# Tuning a minibinder against an SRPBCC family protein

The target is an SRPBCC family protein from Microbacteriaceae.

Target sequence: MPRVIVVRATRVVPAPPPIVWSLIADQRLDALWREGVLAMSQDTESTVRPGTRTVEEFTMLGQRMLNEAVIGEVDEGVRFTWRTTFGTDADGERRLDAVPDGRTLVSITTTSRPGTAIERALSPLIGPALRRSLERSLERFEYLVETRTEFRSSSDGTASAR

Starting binder: NKLTKEQRKQAKAAIKLVKKAMKKVKKQGDKEAYEAAKKVLDMLQDALKNNDETGYRQAMSELYQAASPLFQ

Computed backbone of the complex, before any changes:
């Protein structure tokens, strides 16, 4: 029976959803916080829209690789989905939920459906590895939020901050 | 062509990964997946034994495809 791999990682970050959205839905920033991503492009200049195409350069077992995806649904400020256009059959979602004190719960979910025999062979290891990597990545994302919130506050007002 | 030091390091890491995966797949009873992983394992082991960059690249190509969900 084909194995479906579902992985989810979450983290509360110290900024309201519109600020968090400006960071997590601009995938050109992914290389700043996602573990293993060397560079990432998208074919829109701001946050993603339905049909935005992404290309990421990443490392895998010491090799530089390219991955391609397309953005599906976008609920502005709330969630977006993506799916692969090359490689393993996978899709995912990034979702934001407001929580008290001007914070945001960030949720990243990935679903993959290994189809080939070698993909099925590796599938038992993919979930735990991806979850740990996403957890570390969300820690880095929180740091990005903290840094950009300091600069954003300076940018929105007359006070400087560090 | 010979393997570089980095390629030898990555081949050994890939062998460990594939062996771990084979153990789990064997318990699950997916014989086709087990045999596919065994083929890749044999290719990696042969590449190391024979210092064969071409065999290494062929084996790693199959593994890269299978691991792509880690990046989306």
């Amino acid at each position: 029976m084909p194995r479906v791999i579902v992985v989810r990682a979450t983290r509360v970050v110290p900024a309201p959803p519109p600020i968090v959205w400006s960071l997590i839905a601009d995938q050109r920033l992914d290389a700043l916080w996602r573990e293993g991503v060397l560079a990432m492009s998208q074919d829109t200049e701001s946050t993603v829209r339905p049909g935005t195409r992404t290309v990421e350069e990443f490392t895998m077992l010491g090799q530089r690789m390219l991955n391609e995806a397309v953005i599906g649904e976008v609920d502005e400020g709330v969630r977006f989905t993506w799916r692969t256009t090359f490689g393993t059959d996978a899709d995912g979602e990034r979702r934001l939920d407001a929580v008290p004190d001007g914070r945001t719960l960030v949720s990243i979910t990935t679903t993959s459906r290994p189809g080939t025999a070698i993909e099925r062979a590796l599938s038992p290891l993919i979930g735990p590895a991806l979850r740990r990597s996403l957890e570390r990545s969300l820690e880095r994302f929180e740091y990005l939020v903290e840094t950009r919130t300091e600069f954003r506050s300076s940018s929105d007002g007359t006070a400087s901050a560090r | 062509n010979k393997l570089t030091k980095e390629q030898r390091k990555q081949a050994k890491a890939a062998i460990k990964l594939v062996k771990k995966a084979m153990k789990k797949v064997k318990k699950q009873g997916d014989k086709e997946a087990y045999e596919a992983a065994k083929k890749v394992l044999d290719m990696l082991q042969d590449a190391l034994k024979n210092n064969d960059e071409t065999g290494y690249r062929q084996a790693m190509s199959e593994l890269y495809q299978a691991a792509s969900p880690l990046f989306q």

Every structure and outcome here is computed rather than measured, so read each binding effect as a prediction.

## Trial 1: A67L and Q72H

Binder A67, in helix 3, rests against target M60, while the binder's terminal Q72 touches target N67, W82 and T84. The pair of swaps is predicted to be favorable for binding, and this design becomes the reference, the one to build on and compare against.

L67 reaches target M60, L61 and L122, and H72 keeps W82. Leucine plausibly fills hydrophobic space that alanine leaves empty, though neither swap is tested alone.

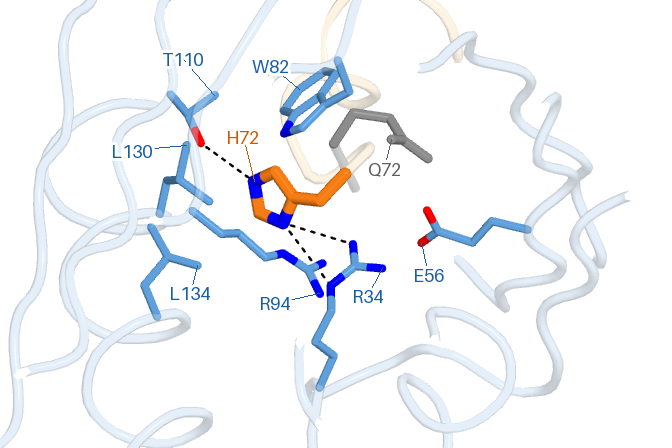
Q72H, with the old side chain in gray, the new in orange, and target residues including R34, E56 and W82 in blue. Dashes in these pictures mark polar contacts in a single prediction; the text goes by what most predictions agree on, which may be fewer bonds.

## Trial 2: E32G and E62Q

Binder E32, in helix 2, touches target A117 and forms a salt bridge with R120. Binder E62, in helix 3, only grazes target I118. Relative to the reference, the swaps leave the modeled association about the same and are set aside.

G32 loses the salt bridge, and Q62 remains peripheral. That charge pair appears dispensable, as exposed ones often are.

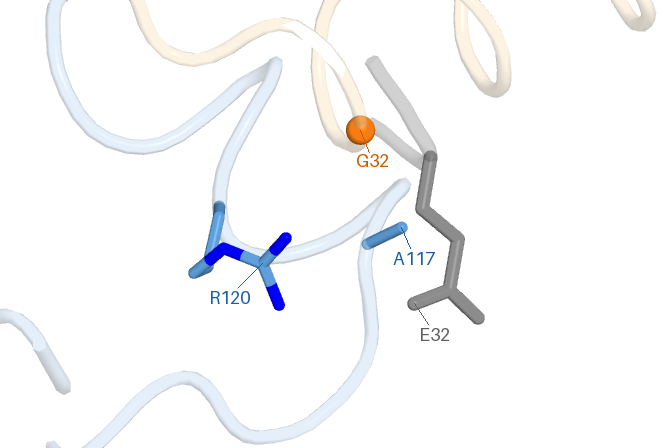
E32G beside target A117 and R120.

## Trial 3: Q10Y

Binder Q10, in helix 1, lies against target L61. With Q10Y, the binder is expected to bind more tightly, and the swap joins the reference.

Y10 covers both L61 and G62 in a target loop. Glycine leaves the backbone accessible, probably giving the flat ring a good surface to lie on.

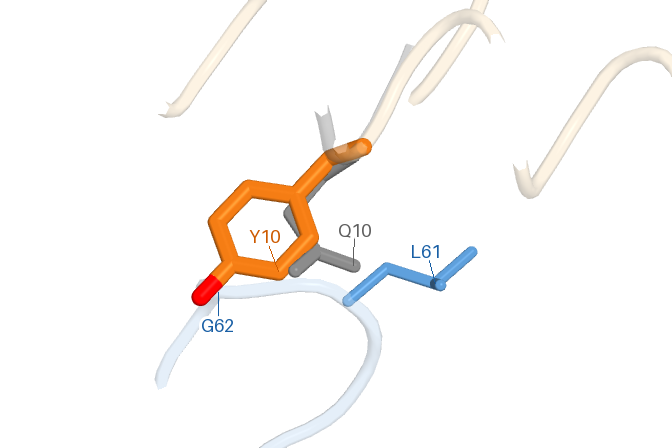
Q10Y beside target L61 and G62.

## Trial 4: E62D and L67Y

Binder E62 skims target I118, while binder L67 contacts target M60 and L122. Here's the takeaway for these swaps: predicted binding deteriorates, so the reference stands.

D62 stays marginal, and Y67 touches target M60, L61 and L122. The contacts alone do not explain the decline. Tyrosine may be too bulky or polar here, but E62D could contribute, since aspartate suits helices less well.

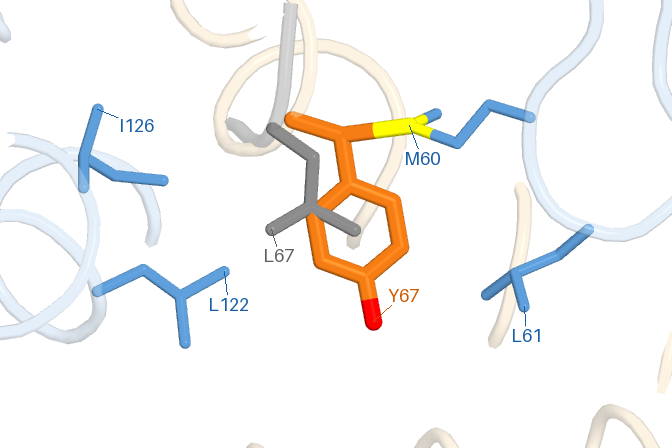
L67Y among target M60, L61, L122 and I126.

## Trial 5: A36F and Y64H

Binder A36, in helix 2, faces target A117 and I118. Binder Y64, in helix 3, lies across target M60, Q63 and M65. The combination is predicted to be strongly unfavorable for binding and is dropped.

The binder cannot be placed reliably, so its new contacts are unknown. Phenylalanine might crowd the target helix, histidine might cover the methionines poorly, or both.

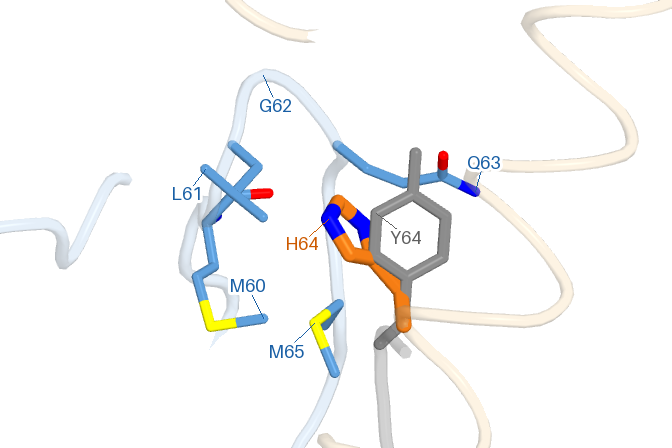
Y64H with target M60, L61, Q63 and M65.

## Trial 6: A21L

Binder A21, in helix 1, sits against target L122 and L125. Relative to the reference, A21L greatly weakens the computed association, so alanine stays.

L21 adds target P124, but binder K20 and K24 both lose target L125. The larger side chain probably wedges apart closely fitted helices. Hydrophobic surroundings do not guarantee room for more bulk.

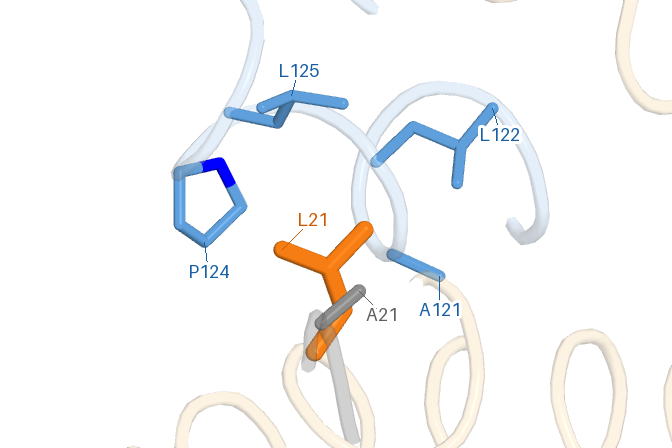
A21L facing target A121, L122, P124 and L125.

## Trial 7: Q28E

Binder Q28, late in helix 1, brushes target P124. With Q28E, the binder is expected to bind about as tightly, and the reference is unchanged.

E28 forms a salt bridge with target R3. The attraction may do little more than repay the cost of taking both charges partly out of water.

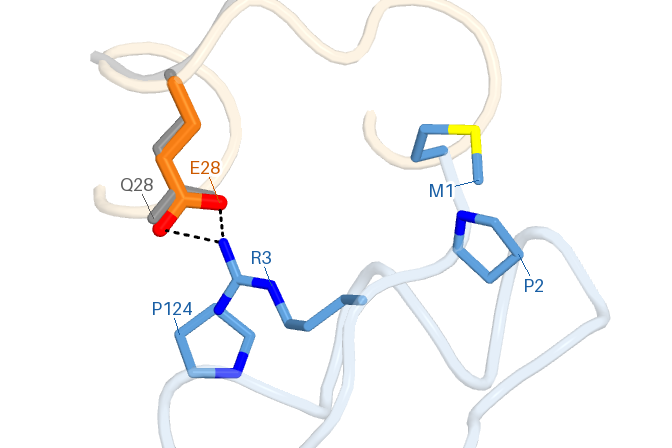
Q28E near target M1, P2, R3 and P124.

## Trial 8: Y10Q and L70I

Binder Y10 covers target L61 and G62, while binder L70, in helix 3, meets target I126, A129 and L130. The takeaway for this pair is that modeled binding deteriorates, and neither swap is kept.

Q10 gives up target G62, and I70 gives up target L130. Undoing trial 3 could account for the decline, leaving the effect of isoleucine uncertain.

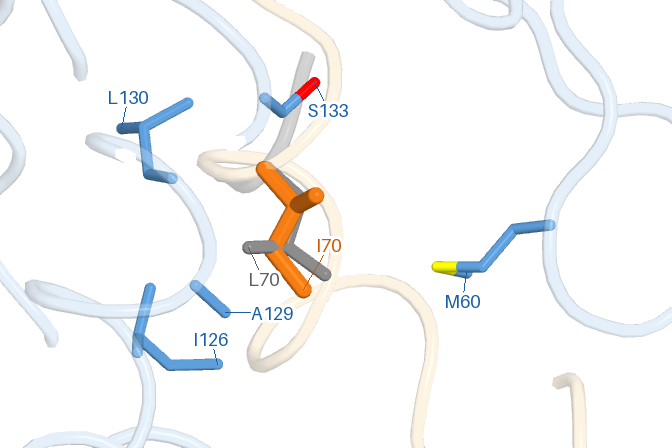
L70I among target M60, I126, A129 and L130.

## Trial 9: F71H

F71, in the binder's tail, contacts target G36, F58 and M60. F71H is predicted to be neutral for binding and is not adopted.

H71 retains target G36 and F58, loses M60 and hydrogen bonds to E56. Binder H72 meanwhile loses a hydrogen bond to target N67. Gains and losses seem to cancel.

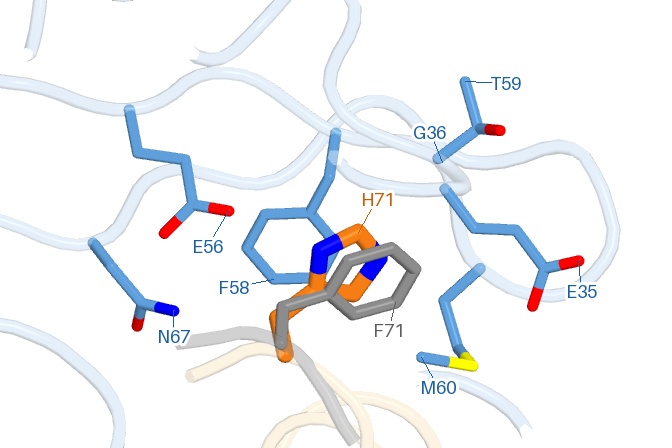
F71H with target G36, E56, F58 and M60.

## Trial 10: Q65K

Binder Q65, in helix 3, makes only glancing contact with target T88 and E119. Q65K does not appreciably alter the predicted association, so the reference keeps glutamine.

K65 is just as loosely engaged and forms no salt bridge with target E119. Merely placing opposite charges near each other appears insufficient.

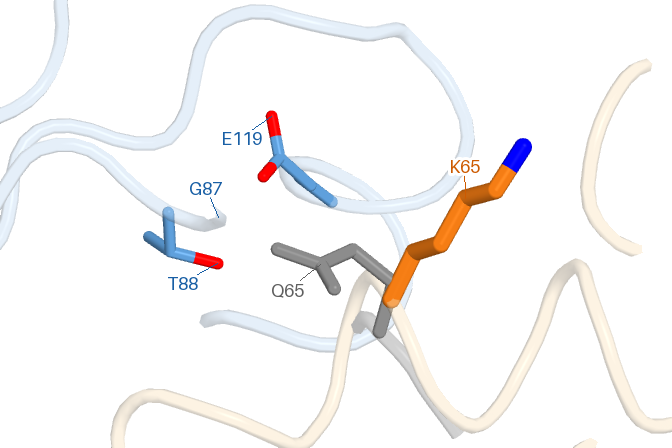
Q65K near target G87, T88 and E119.

## Trial 11: Q58A and S68R

In binder helix 3, Q58 has no lasting contact with the target, and S68 lightly touches target F58, M60, N67 and T88. With both swaps, the binder is expected to bind more tightly, making this the new reference.

A58 remains uninvolved. R68 lies against target M65 and G87 and hydrogen bonds to N67 and the backbone of L66. Arginine's reach and hydrogen bond donors make it the likelier contributor, although alanine could help by stabilizing the helix.

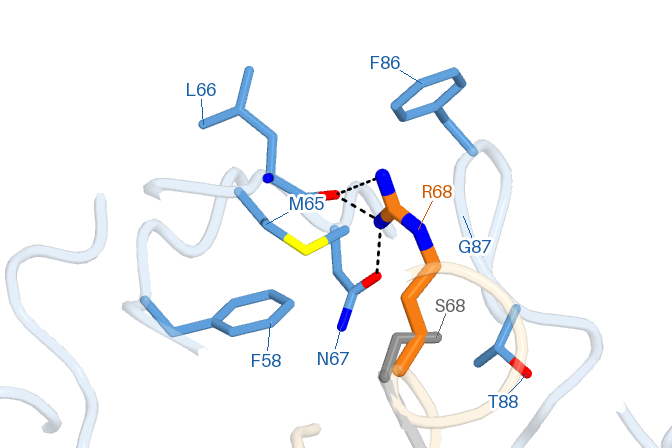
S68R among target M65, L66, N67 and G87.

## Trial 12: L17I and F71H

Binder L17, in helix 1, contacts target L122 and L125, and binder F71 now touches target G36, V37, F58 and M60. Here's the takeaway: predicted binding holds steady, and the reference stays.

I17 largely withdraws from both leucines. H71 keeps target G36 and F58 and makes a backbone hydrogen bond with N67. Since F71H alone is neutral in trial 9, binder position 17 probably tolerates looser packing.

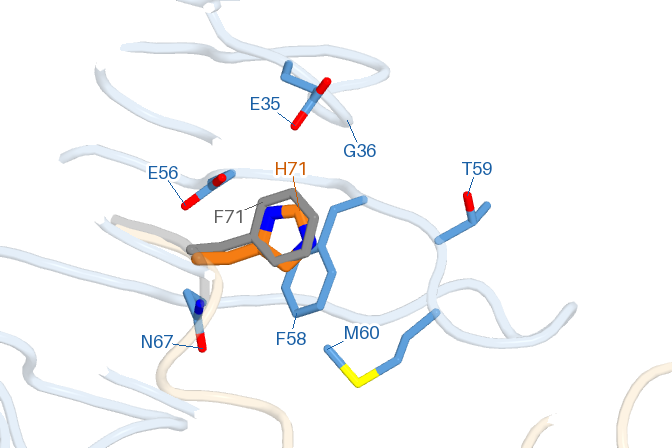
F71H with target G36, F58, M60 and N67.

## Trial 13: A66F and F71Y

Binder A66, in helix 3, nestles against target I118, E119 and L122, while binder F71 meets target G36, V37, F58 and M60. These swaps are computed to be highly unfavorable for binding and are discarded.

F66 trades target I118 for I126, and Y71 exchanges its packing for a backbone hydrogen bond with target R34. Binder V40 and L67 also lose target I118 and L122, respectively. Crowding at binder position 66 is plausible, but the altered tail may share the blame.

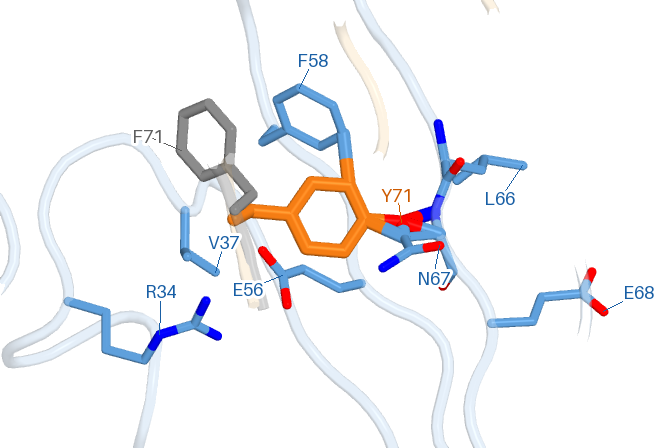
F71Y with target R34, V37, E56 and F58.

## Trial 14: Y10Q

Binder Y10 still rests on target L61 and G62. Relative to the reference, Y10Q weakens the modeled association, so tyrosine is retained.

Q10 touches only target L61. Farther away, binder L17 loses target L122, and binder F71 loses target G36 and V37. This mirrors trial 3 and suggests that the ring also helps seat the wider interface.

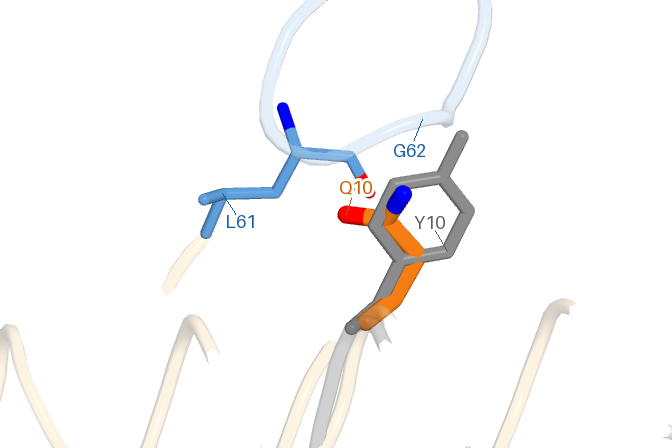
Y10Q beside target L61 and G62.

## Trial 15: A66V and L67K

Binder A66 contacts target I118, E119 and L122, and its neighbor L67 bridges target M60 and L122. With these swaps, the binder is expected to bind far less tightly, and neither is carried forward.

The binder shifts, leaving V66 and K67 without stable target contacts. Burying lysine's charge is likely costly, and branched valine may fit poorly in a tight helical site. The trial cannot separate these effects.

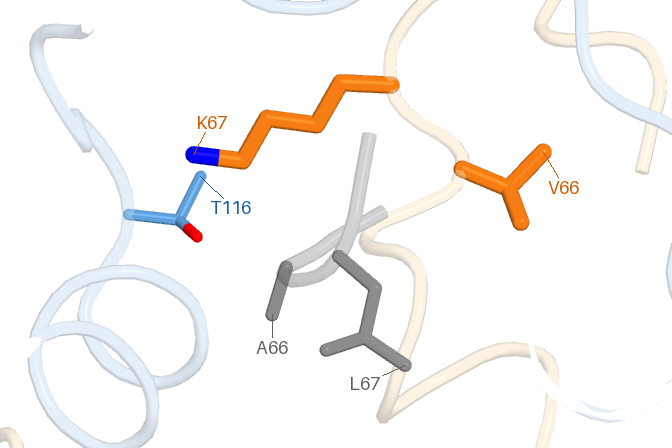
L67K and A66V near target T116, with the old binder overlaid on the new pose.

## Trial 16: L67R and F71L

Binder L67 spans target M60 and L122, while binder F71 lies on target G36, V37, F58 and M60. The takeaway here is that computed binding deteriorates, so the reference remains.

The binder repositions. R67 moves to target G87 and makes a backbone hydrogen bond with T88, L71 only skirts target T110 and L134, and binder R68 loses target M65, L66 and G87. The new charge probably avoids the hydrophobic site, though removing the tail's phenyl ring may also matter.

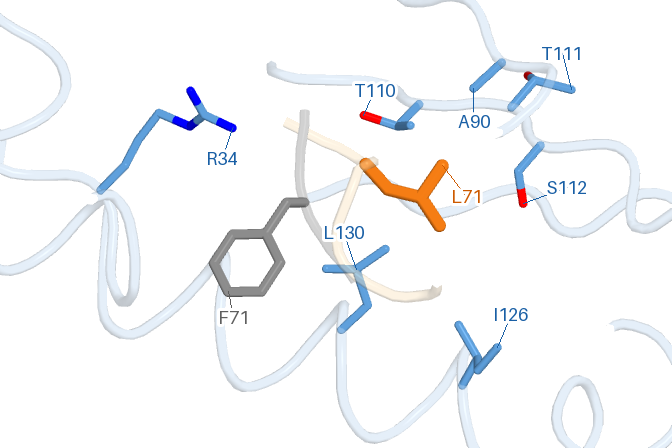
F71L with target R34, T110, I126 and L130.

## What the predictions favor

The best design comes from trial 11. It carries Q10Y, Q58A, A67L, S68R and Q72H, has a confidently modeled interface, and is predicted to bind far better than the start.

Final binder: NKLTKEQRKYAKAAIKLVKKAMKKVKKQGDKEAYEAAKKVLDMLQDALKNNDETGYRAAMSELYQALRPLFH

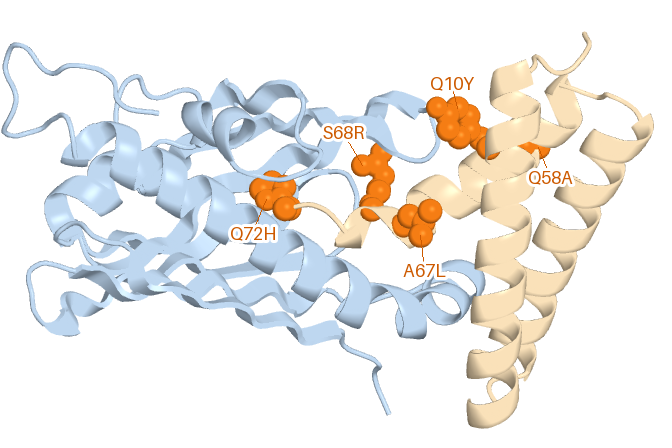
The final complex, with the target pale blue, the binder pale orange and the changed side chains as orange spheres.

The predictions favor a binder that covers two target surfaces: the stretch from F58 to N67 and the hydrophobic helical face bearing I118, L122, L125 and I126. On the first, binder Y10 has the most direct support. Binder Y64 and R68 combine packing with hydrogen bonds, and position 71 accepts phenylalanine or histidine. Leucines at binder positions 67 and 70 bridge the two surfaces.

Against the helical face, the models favor a small side chain at binder position 21 and, judging from paired swaps, probably at 36 and 66. Paired swaps also argue against tyrosine or a positive charge at 67. Changing peripheral charges at binder positions 28, 32, 62 and 65 makes little predicted difference. Overall, the predictions favor adding size where there is space to fill and keeping alanine where the helices already meet.